# Engineering an antibody Fv against a DUF1488 family protein

The target is a DUF1488 family protein from Lichenibacterium: MPLKPTRLPAEEERFEVRFIMREGEEEVDCFVDESAIEDLDGGEDDALVERFGRHRALFEAIASWLHDEGEIPRVELHHVVQFRER

The starting Fv, our first baseline, is: VH: QVHLVQSGSELKKPGASVKVSCKASGYSIEDHSMKWVRQAPGQGLEWMGWINQEFGLTAYAQGFTGRFVFSLDTSVDTAFLEISSLKTEDTGIYYCATNAKEYDSSGDEYVVPFAVWGRGTLVTVSS VL: QSVLTQPPSASGTPGQSVNISCSGSSSTIGRHYVYWYQQLPGTAPKLLIYRDKKRPSGVPDRFSGSKSDTSASLAISGLRSEDEADYYCATLDDNSMFLLFGGGTKLTVL

Modelled complex:
């Protein structure tokens, strides 16, 4: 089974959001670029982490896919485009 | 346990075509990417690309966009690599590879990427 | 274009330890998981290390991986004659999730 969600809060960092998922008993750092969030959420007056949170399930699915393919689960705009077009 | 069984070696002339098969057992190719890797004689490993049924995606590395086609037949859990207009520089061993699944001490499943490899198929292209 | 550089050869004596280096950059090794493969003569590659330092089931703990921001290392302790093989490091490409392999290191056990 791919990465599983956690209840841990996401954190805004410089130009990205960091969030934690789980594989078995291990915590896995995941990231979403600002540009990926901006593509989906035009709430530019809100904090990046709040904009992320409105689309968290989608970013979690993409992160899980990246991790299963052997990548660090860092979600970028081109991953969102690719995933949306499937 | 997952196994990948590849078709036997091929001897071809330039300009011909070849189709290499990679049959998965203990594994559904619908759920995971199948990866292809080439190794020319006496050379290192060269990534060719992958095909993923679940996401409907196929990706080819630079240099493999054209004469190389990946495909799947999920009814027999078999992946295929087809090479058209064969050239002598296509001579090499072609591997298929995929993920393994393992389990931790709590019984939770995790993925080991790039862990399961076929034995390779030698394709020789000579006049 | 991303390049992973390995020494073309390495050697050691039985029972000793050896390290095989893999040089890249912060944009390759620093941004991507590192994988290590063993290829015995005439056989398919075998995964030794995945996601920087993890071992698949069945790989003995005398094989270990480590990395910094720009380089990675495979350590083999308790060296045995059957460890004589080619060793490859690899990382994924940024955009297409392709493994980029290093040139390989031929390990000789004297």

The site centres on target residues Trp65 to Ile72, where a helix runs into a loop. It offers an aromatic ring at Trp65, accessible backbone at Gly70, and acids at Asp68, Glu69 and Glu71. Target Glu23, Glu76, Phe83 and Arg86 lie around this stretch.

All structures and binding outcomes here are computed predictions, not experimental measurements. Numbering is sequential along each chain.

## Step 1: Heavy-chain Glu54 to Arg and Ser106 to Thr; light-chain Leu92 to Phe and Asp94 to Leu

When it comes to these four changes, predicted binding stays about where it was. In CDR-L3, Leu94 gains contact with target Glu69 and Glu71, but Phe92 loses target Gly70. Thr106 in CDR-H3 gives up a hydrogen bond to target Glu25, while position 54 in CDR-H2 still only grazes target Arg86. Gains and losses may cancel, and the baseline stands.

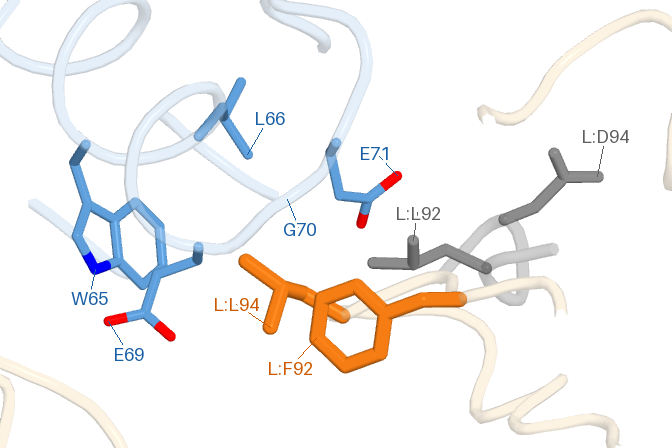
Light-chain Leu92 to Phe and Asp94 to Leu (old side chains gray, new orange) appear beside target Trp65, Leu66 and Glu69 to Glu71 (blue). The close-ups each come from a single predicted structure, whose polar contacts are dashed; the text follows the consensus of the predictions, so the two can differ.

## Step 2: Heavy-chain Asp108 to Glu

Binding is modelled for Asp108 to Glu in CDR-H3, which neither helps nor hurts. The longer acid keeps its contact with target Gly24 and reaches target Arg22. That new salt bridge brings no evident benefit, so the change is dropped.

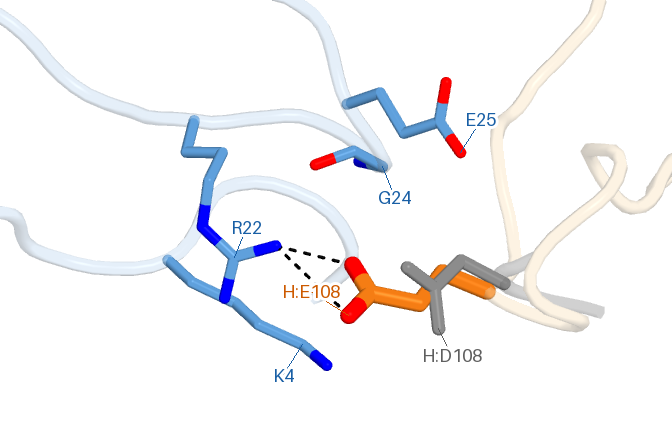
Heavy-chain Asp108 to Glu is shown with target Lys4, Arg22, Gly24 and Glu25.

## Step 3: Heavy-chain Phe55 to Ile

For the Phe55 to Ile variant in CDR-H2, the interface is predicted to bind better. Both side chains cover target Trp65 and Phe83, a natural setting for a hydrophobic group, but Ile no longer reaches target Arg86. The contacts do not explain the gain. This variant becomes the baseline.

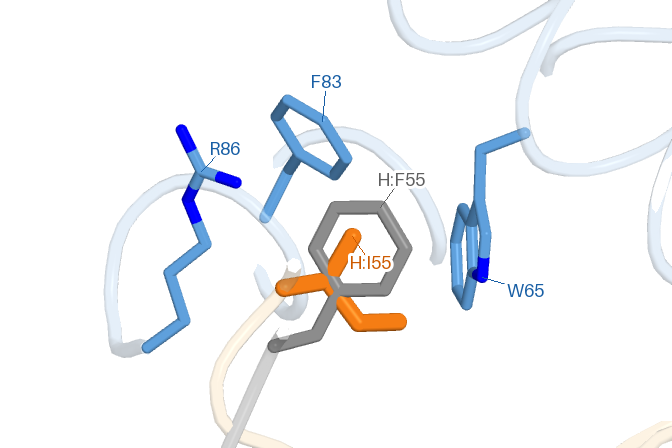
Heavy-chain Phe55 to Ile is shown with target Trp65, Phe83 and Arg86.

## Step 4: Light-chain Tyr35 to Arg and Asp93 to Asn

With Tyr35 to Arg in CDR-L1 and Asp93 to Asn in CDR-L3, predicted binding gets far worse, and the Fv cannot be placed reliably. In the baseline, which stays, Tyr35 lies against target Gly70 and hydrogen-bonds to its backbone, whereas Asp93 only brushes target Glu71. Losing the ring is the likelier cause, though neither change is tested alone.

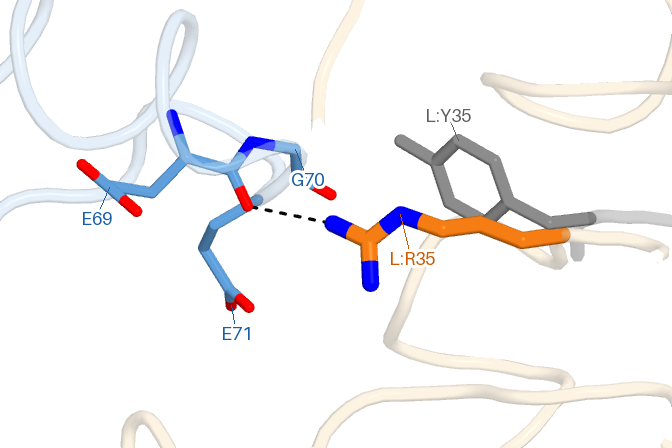
Light-chain Tyr35 to Arg is shown with target Glu69, Gly70 and Glu71.

## Step 5: Heavy-chain Leu57 to Gly; light-chain Leu92 to Thr

Binding is modelled for Leu57 to Gly in CDR-H2 and Leu92 to Thr in CDR-L3, which together hurt it. Gly removes packing against target Trp65 and Arg86 and may loosen the loop. Thr trades contact with target Gly70 for a hydrogen bond to target Glu71. The pair is discarded.

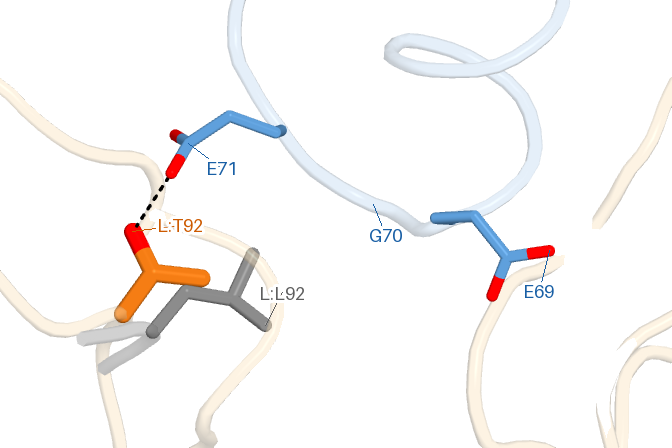
Light-chain Leu92 to Thr is shown with target Glu69, Gly70 and Glu71.

## Step 6: Light-chain Arg31 to His and Met97 to Ile

The variant with Arg31 to His in CDR-L1 and Met97 to Ile in CDR-L3 is predicted to bind far worse, with no dependable structure. Baseline Arg31 pairs with target Glu76, and Met97 fits among target Trp65, Leu66, Glu69 and Glu71. A mostly neutral His and a branched Ile may fill those roles poorly. Neither is kept.

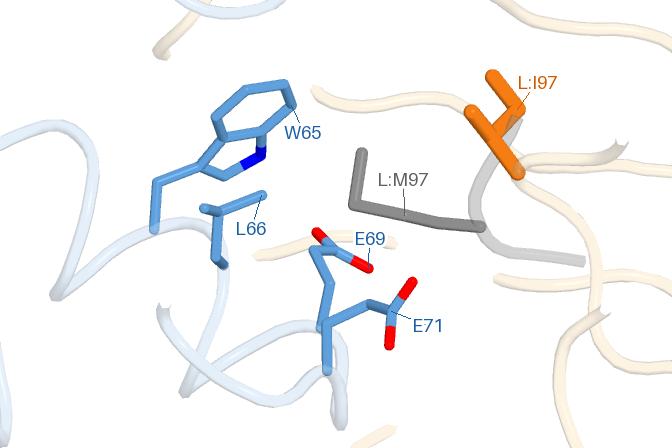
Light-chain Met97 to Ile is overlaid on the earlier design's pose, beside target Trp65, Leu66, Glu69 and Glu71.

## Step 7: Heavy-chain Tyr110 to Asn and Phe114 to Gln

When it comes to Tyr110 to Asn and Phe114 to Gln in CDR-H3, computed binding gets much worse. Asn110 still touches target Glu23, while Gln114 exchanges packing on target Gly70 for a hydrogen bond to the neighbouring Glu69 backbone. The amides apparently cannot replace the two rings' broad surfaces, and the baseline stands.

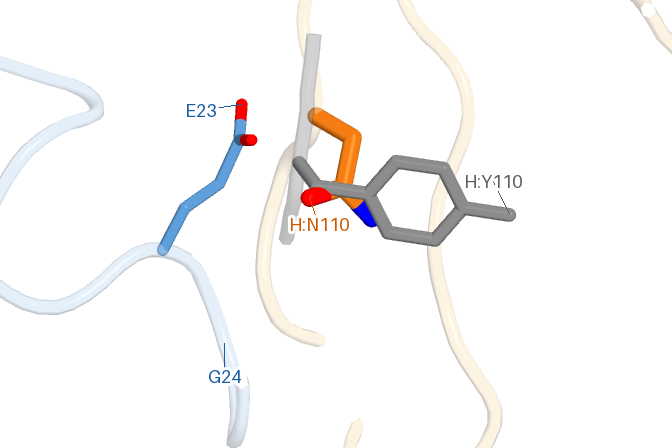
Heavy-chain Tyr110 to Asn is shown with target Glu23 and Gly24.

## Step 8: Heavy-chain His32 to Tyr and Ser33 to His

Binding is modelled for His32 to Tyr and Ser33 to His in CDR-H1, which together help it. His32 has no stable partner, but Tyr32 reaches target Asp68. Ser33 only hydrogen-bonds to target Glu69, whereas His33 packs against both target Trp65 and Glu69 and hydrogen-bonds to each, using its backbone for Glu69. Fuller coverage of the helix plausibly explains the gain, and both changes enter the baseline.

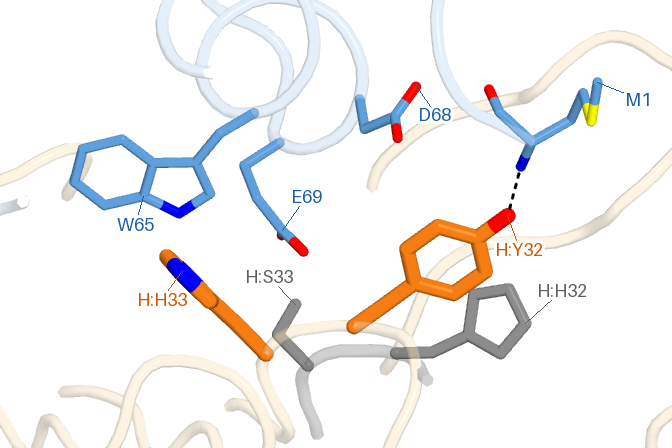
Heavy-chain His32 to Tyr and Ser33 to His are shown with target Met1, Trp65, Asp68 and Glu69.

## Step 9: Heavy-chain Ile55 to Phe and Glu109 to Tyr; light-chain Leu92 to Thr and Asp93 to Gln

For this four-change variant, the interface is predicted to bind better. The restored Phe55 in CDR-H2 spans target Trp65, Gln82, Phe83 and Arg86, where Ile now touches only Trp65 and Arg86. Tyr109 in CDR-H3 gains target Met1. In CDR-L3, Thr92 hydrogen-bonds to target Glu71, which Gln93, like Asp, only skims.

Removing two acids may also suit this acidic site. No single change earns the credit, especially as Ile55 beats Phe in step 3 and Thr92 accompanies a loss in step 5. All four join the baseline.

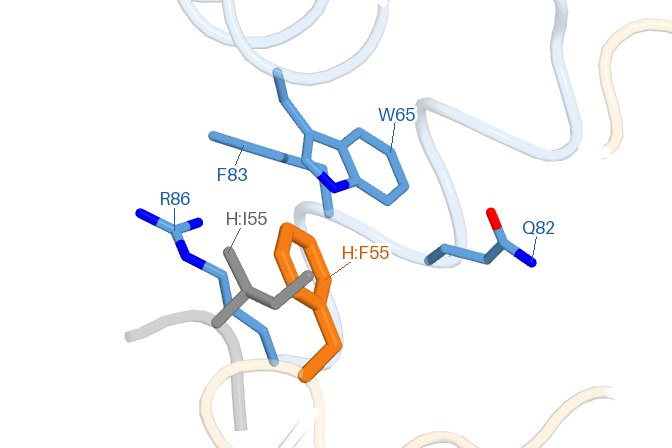
Heavy-chain Ile55 to Phe is shown with target Trp65, Gln82, Phe83 and Arg86.

## Step 10: Heavy-chain Glu30 to Thr and Pro113 to Gln

With Glu30 to Thr in CDR-H1 and Pro113 to Gln in CDR-H3, predicted binding stays about level. Position 30 makes no lasting contact either way. Gln113 keeps Pro's contact with target Gly70 and adds hydrogen bonds to the target backbone at His67 and Asp68, perhaps offset by lost rigidity. The baseline is unchanged.

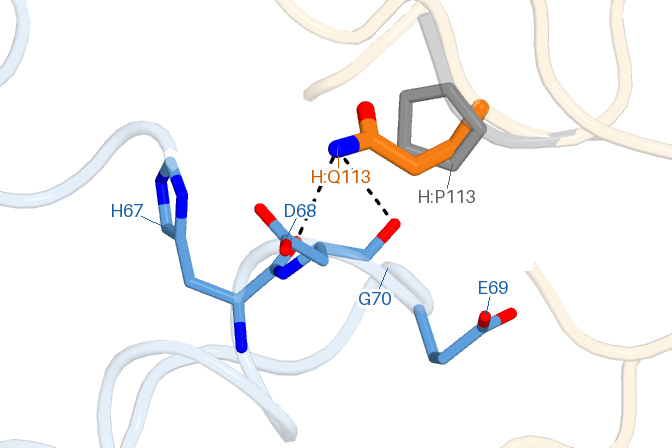
Heavy-chain Pro113 to Gln is shown with target His67, Asp68, Glu69 and Gly70.

## Step 11: Heavy-chain Tyr32 to Ala and Lys35 to Arg; light-chain Arg31 to Ser and Tyr35 to Leu

Binding is modelled for these CDR-H1 and CDR-L1 changes, which hurt it badly and leave the complex uncertain. In the retained baseline, heavy-chain Lys35 pairs with target Glu69, which heavy-chain Tyr32 only grazes. Light-chain Arg31 and Tyr35 meet target Arg74 and Gly70, respectively. Losing Tyr35 echoes step 4, but the causes cannot be separated.

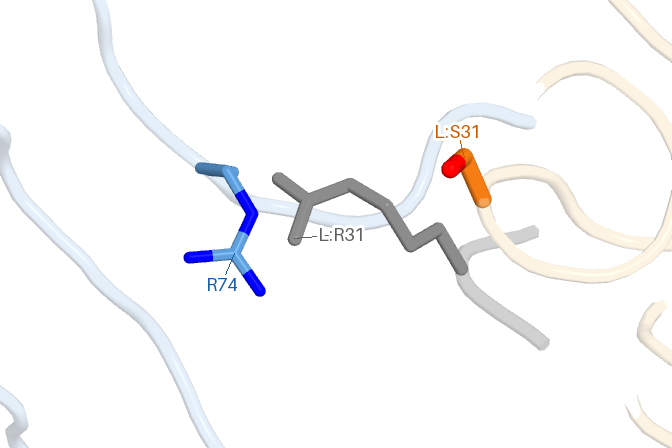
Light-chain Arg31 to Ser is shown with target Arg74.

## Step 12: Heavy-chain Asn52 to Arg and Pro113 to Gln

The variant with Asn52 to Arg in CDR-H2 and Pro113 to Gln is predicted to bind far worse and is dropped. Gln113 is tolerated in step 10, so suspicion falls on Arg52. Unlike the unengaged Asn, it forms a salt bridge with target Glu69, but it also approaches the positive target Arg86, and heavy-chain His33 loses target Trp65. Repulsion and crowding may outweigh the new bridge.

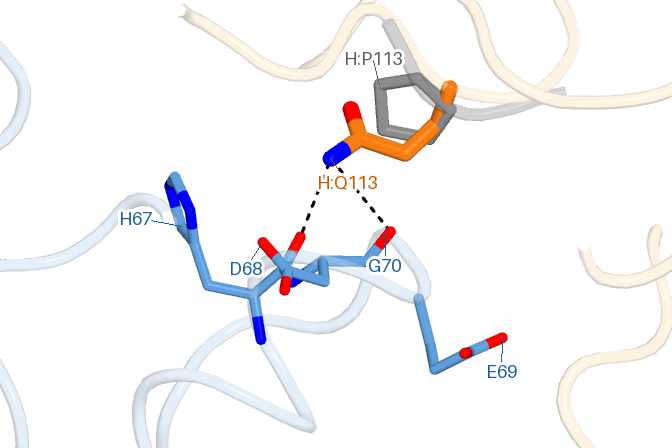
Heavy-chain Pro113 to Gln appears beside target His67, Asp68, Glu69 and Gly70.

## Step 13: Heavy-chain Glu54 to Gln and Val111 to Tyr; light-chain Arg51 to Asn and Asn95 to Lys

When it comes to these four changes, predicted binding gets far worse, and no trustworthy complex emerges. Each replaces an engaged residue. Glu54 (CDR-H2) pairs with target Arg86, Val111 (CDR-H3) touches target Asp68, Arg51 (CDR-L2) holds target Glu23 and His67, and Asn95 (CDR-L3) bonds to target Glu76 and His79. Any could matter, and the baseline keeps all four original residues.

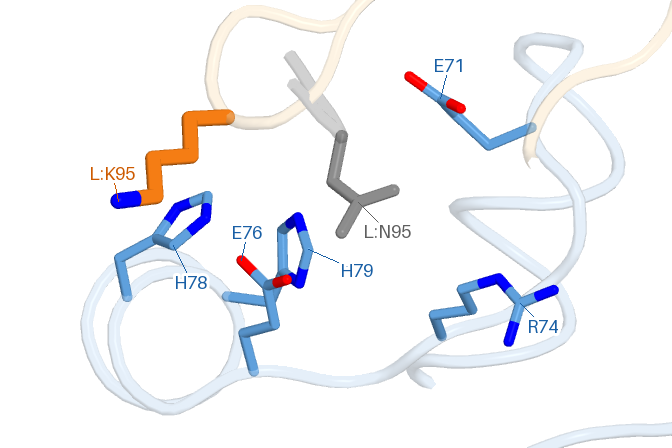
Light-chain Asn95 to Lys is overlaid on the earlier design's pose, beside target Glu71, Arg74, Glu76, His78 and His79.

## Step 14: Heavy-chain Lys35 to Arg, Phe55 to Leu and Val111 to Gln; light-chain Asn95 to Tyr

Binding is modelled for this combination, which hurts it severely. Heavy-chain Arg35 preserves the bridge to target Glu69, but Leu55 leaves the target's Trp65 and Phe83 patch, and Gln111 scarcely reaches target Asp68. Light-chain Tyr95 trades bonds to target Glu76 and His79 for contact with target His78. The damage may be shared, and the set is discarded.

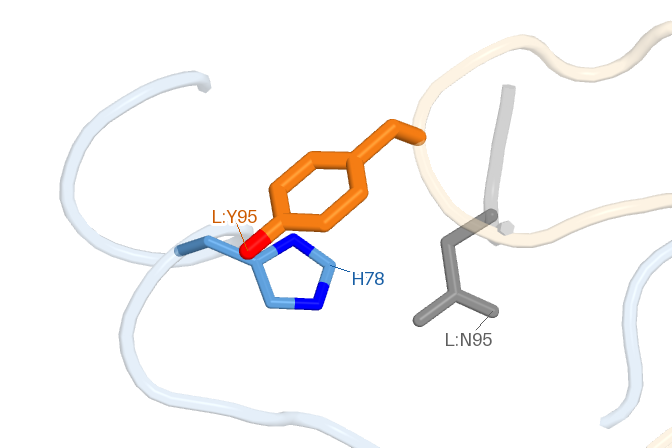
Light-chain Asn95 to Tyr appears beside target His78, with the old binder overlaid on the new pose.

## Step 15: Heavy-chain Phe55 to Glu

For the Phe55 to Glu variant, the interface is predicted to bind far worse. The ring's packing on target Trp65, Gln82, Phe83 and Arg86 shrinks to a glancing touch on Arg86, and heavy-chain His33 also loses target Trp65. A carboxylate seems ill suited to this aromatic patch, even with an Arg nearby. Phe55 stays.

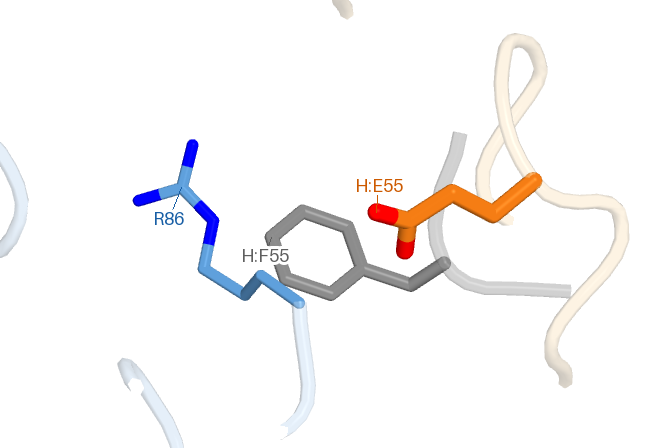
Heavy-chain Phe55 to Glu appears beside target Arg86, with the old binder overlaid on the new pose.

## Step 16: Light-chain Arg51 to Leu

With Arg51 to Leu in CDR-L2, predicted binding gets far worse, and the Fv has no reliable placement. Arg51 forms a salt bridge with target Glu23 and hydrogen-bonds to both the side chain and backbone of target His67. Leu can do neither, which probably explains the loss and suggests a cause for step 13. Arg51 stays.

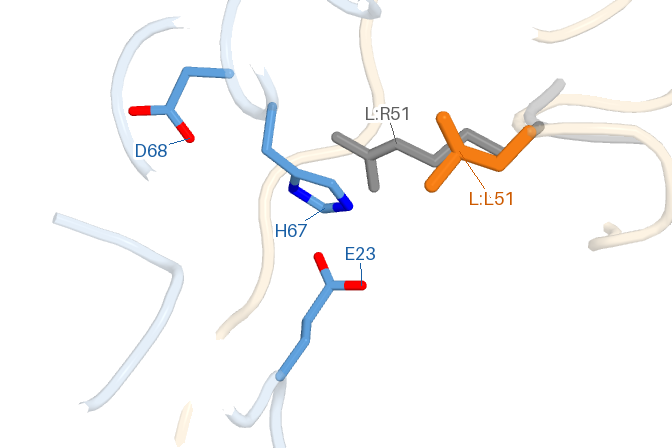
Light-chain Arg51 to Leu is shown with target Glu23, His67 and Asp68.

## Step 17: Heavy-chain Glu30 to Thr; light-chain Asn95 to Ser

Binding is modelled for Glu30 to Thr with Asn95 to Ser, which neither helps nor hurts. Heavy-chain position 30 remains unengaged. Ser95 in CDR-L3 packs less than Asn but keeps the hydrogen bonds to target Glu76 and His79, which may be enough. The baseline stands.

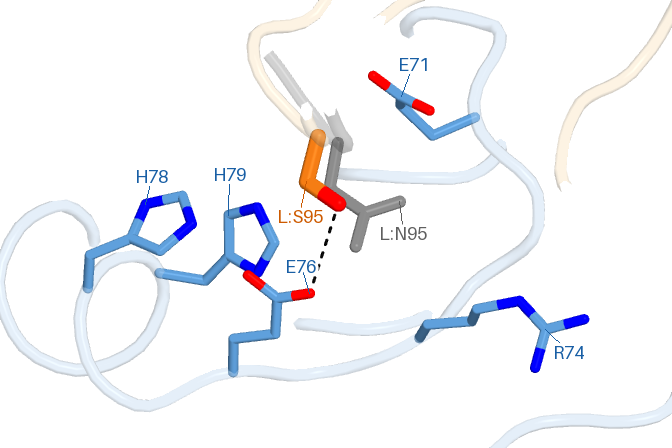
Light-chain Asn95 to Ser is shown with target Glu71, Arg74, Glu76, His78 and His79.

## Step 18: Heavy-chain Gly56 to Asn

The Gly56 to Asn variant in CDR-H2 is predicted to bind about the same. Neither residue makes a persistent target contact, which fits that result, and the change is not kept.

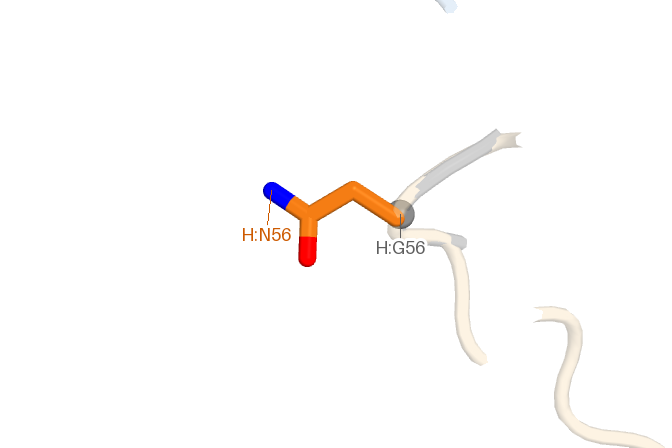
Heavy-chain Gly56 to Asn is shown, with no target residue close enough to draw.

## The resulting design

The best design comes from step 9 and is predicted to bind far better than the start, with a confidently modelled interface. It carries heavy-chain His32 to Tyr, Ser33 to His and Glu109 to Tyr, plus light-chain Leu92 to Thr and Asp93 to Gln.

Its sequence is: VH: QVHLVQSGSELKKPGASVKVSCKASGYSIEDYHMKWVRQAPGQGLEWMGWINQEFGLTAYAQGFTGRFVFSLDTSVDTAFLEISSLKTEDTGIYYCATNAKEYDSSGDYYVVPFAVWGRGTLVTVSS VL: QSVLTQPPSASGTPGQSVNISCSGSSSTIGRHYVYWYQQLPGTAPKLLIYRDKKRPSGVPDRFSGSKSDTSASLAISGLRSEDEADYYCATTQDNSMFLLFGGGTKLTVL

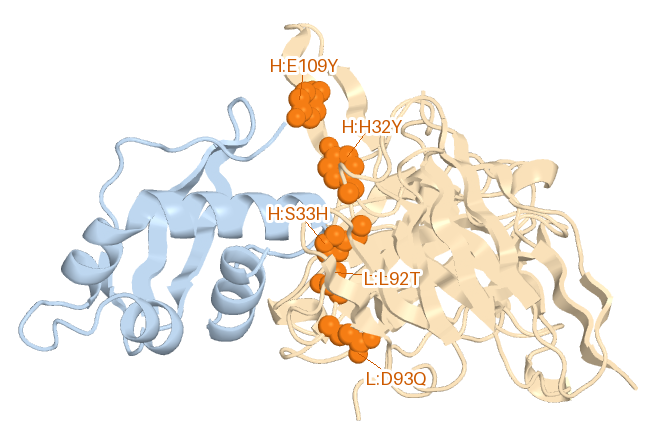
The final complex shows the target in pale blue, the binder in pale orange and side chains that differ from the start as orange spheres.

## What this target wants from a binder

Single changes give the clearest lessons. The predictions favor Arg at light-chain 51, facing target Glu23 and His67, and a hydrophobic Phe or Ile at heavy-chain 55, facing target Trp65 and Phe83.

Combined changes suggest, less directly, His at heavy-chain 33 and Tyr at 32 along the target helix, rings at light-chain 35 and heavy-chain 114 over target Gly70, and flexible Met at light-chain 97. The favored design meets target Glu69 with heavy-chain Lys35, target Glu71 with light-chain Thr92, and target Glu76 with light-chain Asn95, where Ser also serves.

The predictions argue against an acid at heavy-chain 55, Leu at light-chain 51 and, probably, Arg at heavy-chain 52. They favor preserving the existing anchors, since an added salt bridge or hydrogen bond does not reliably improve computed binding.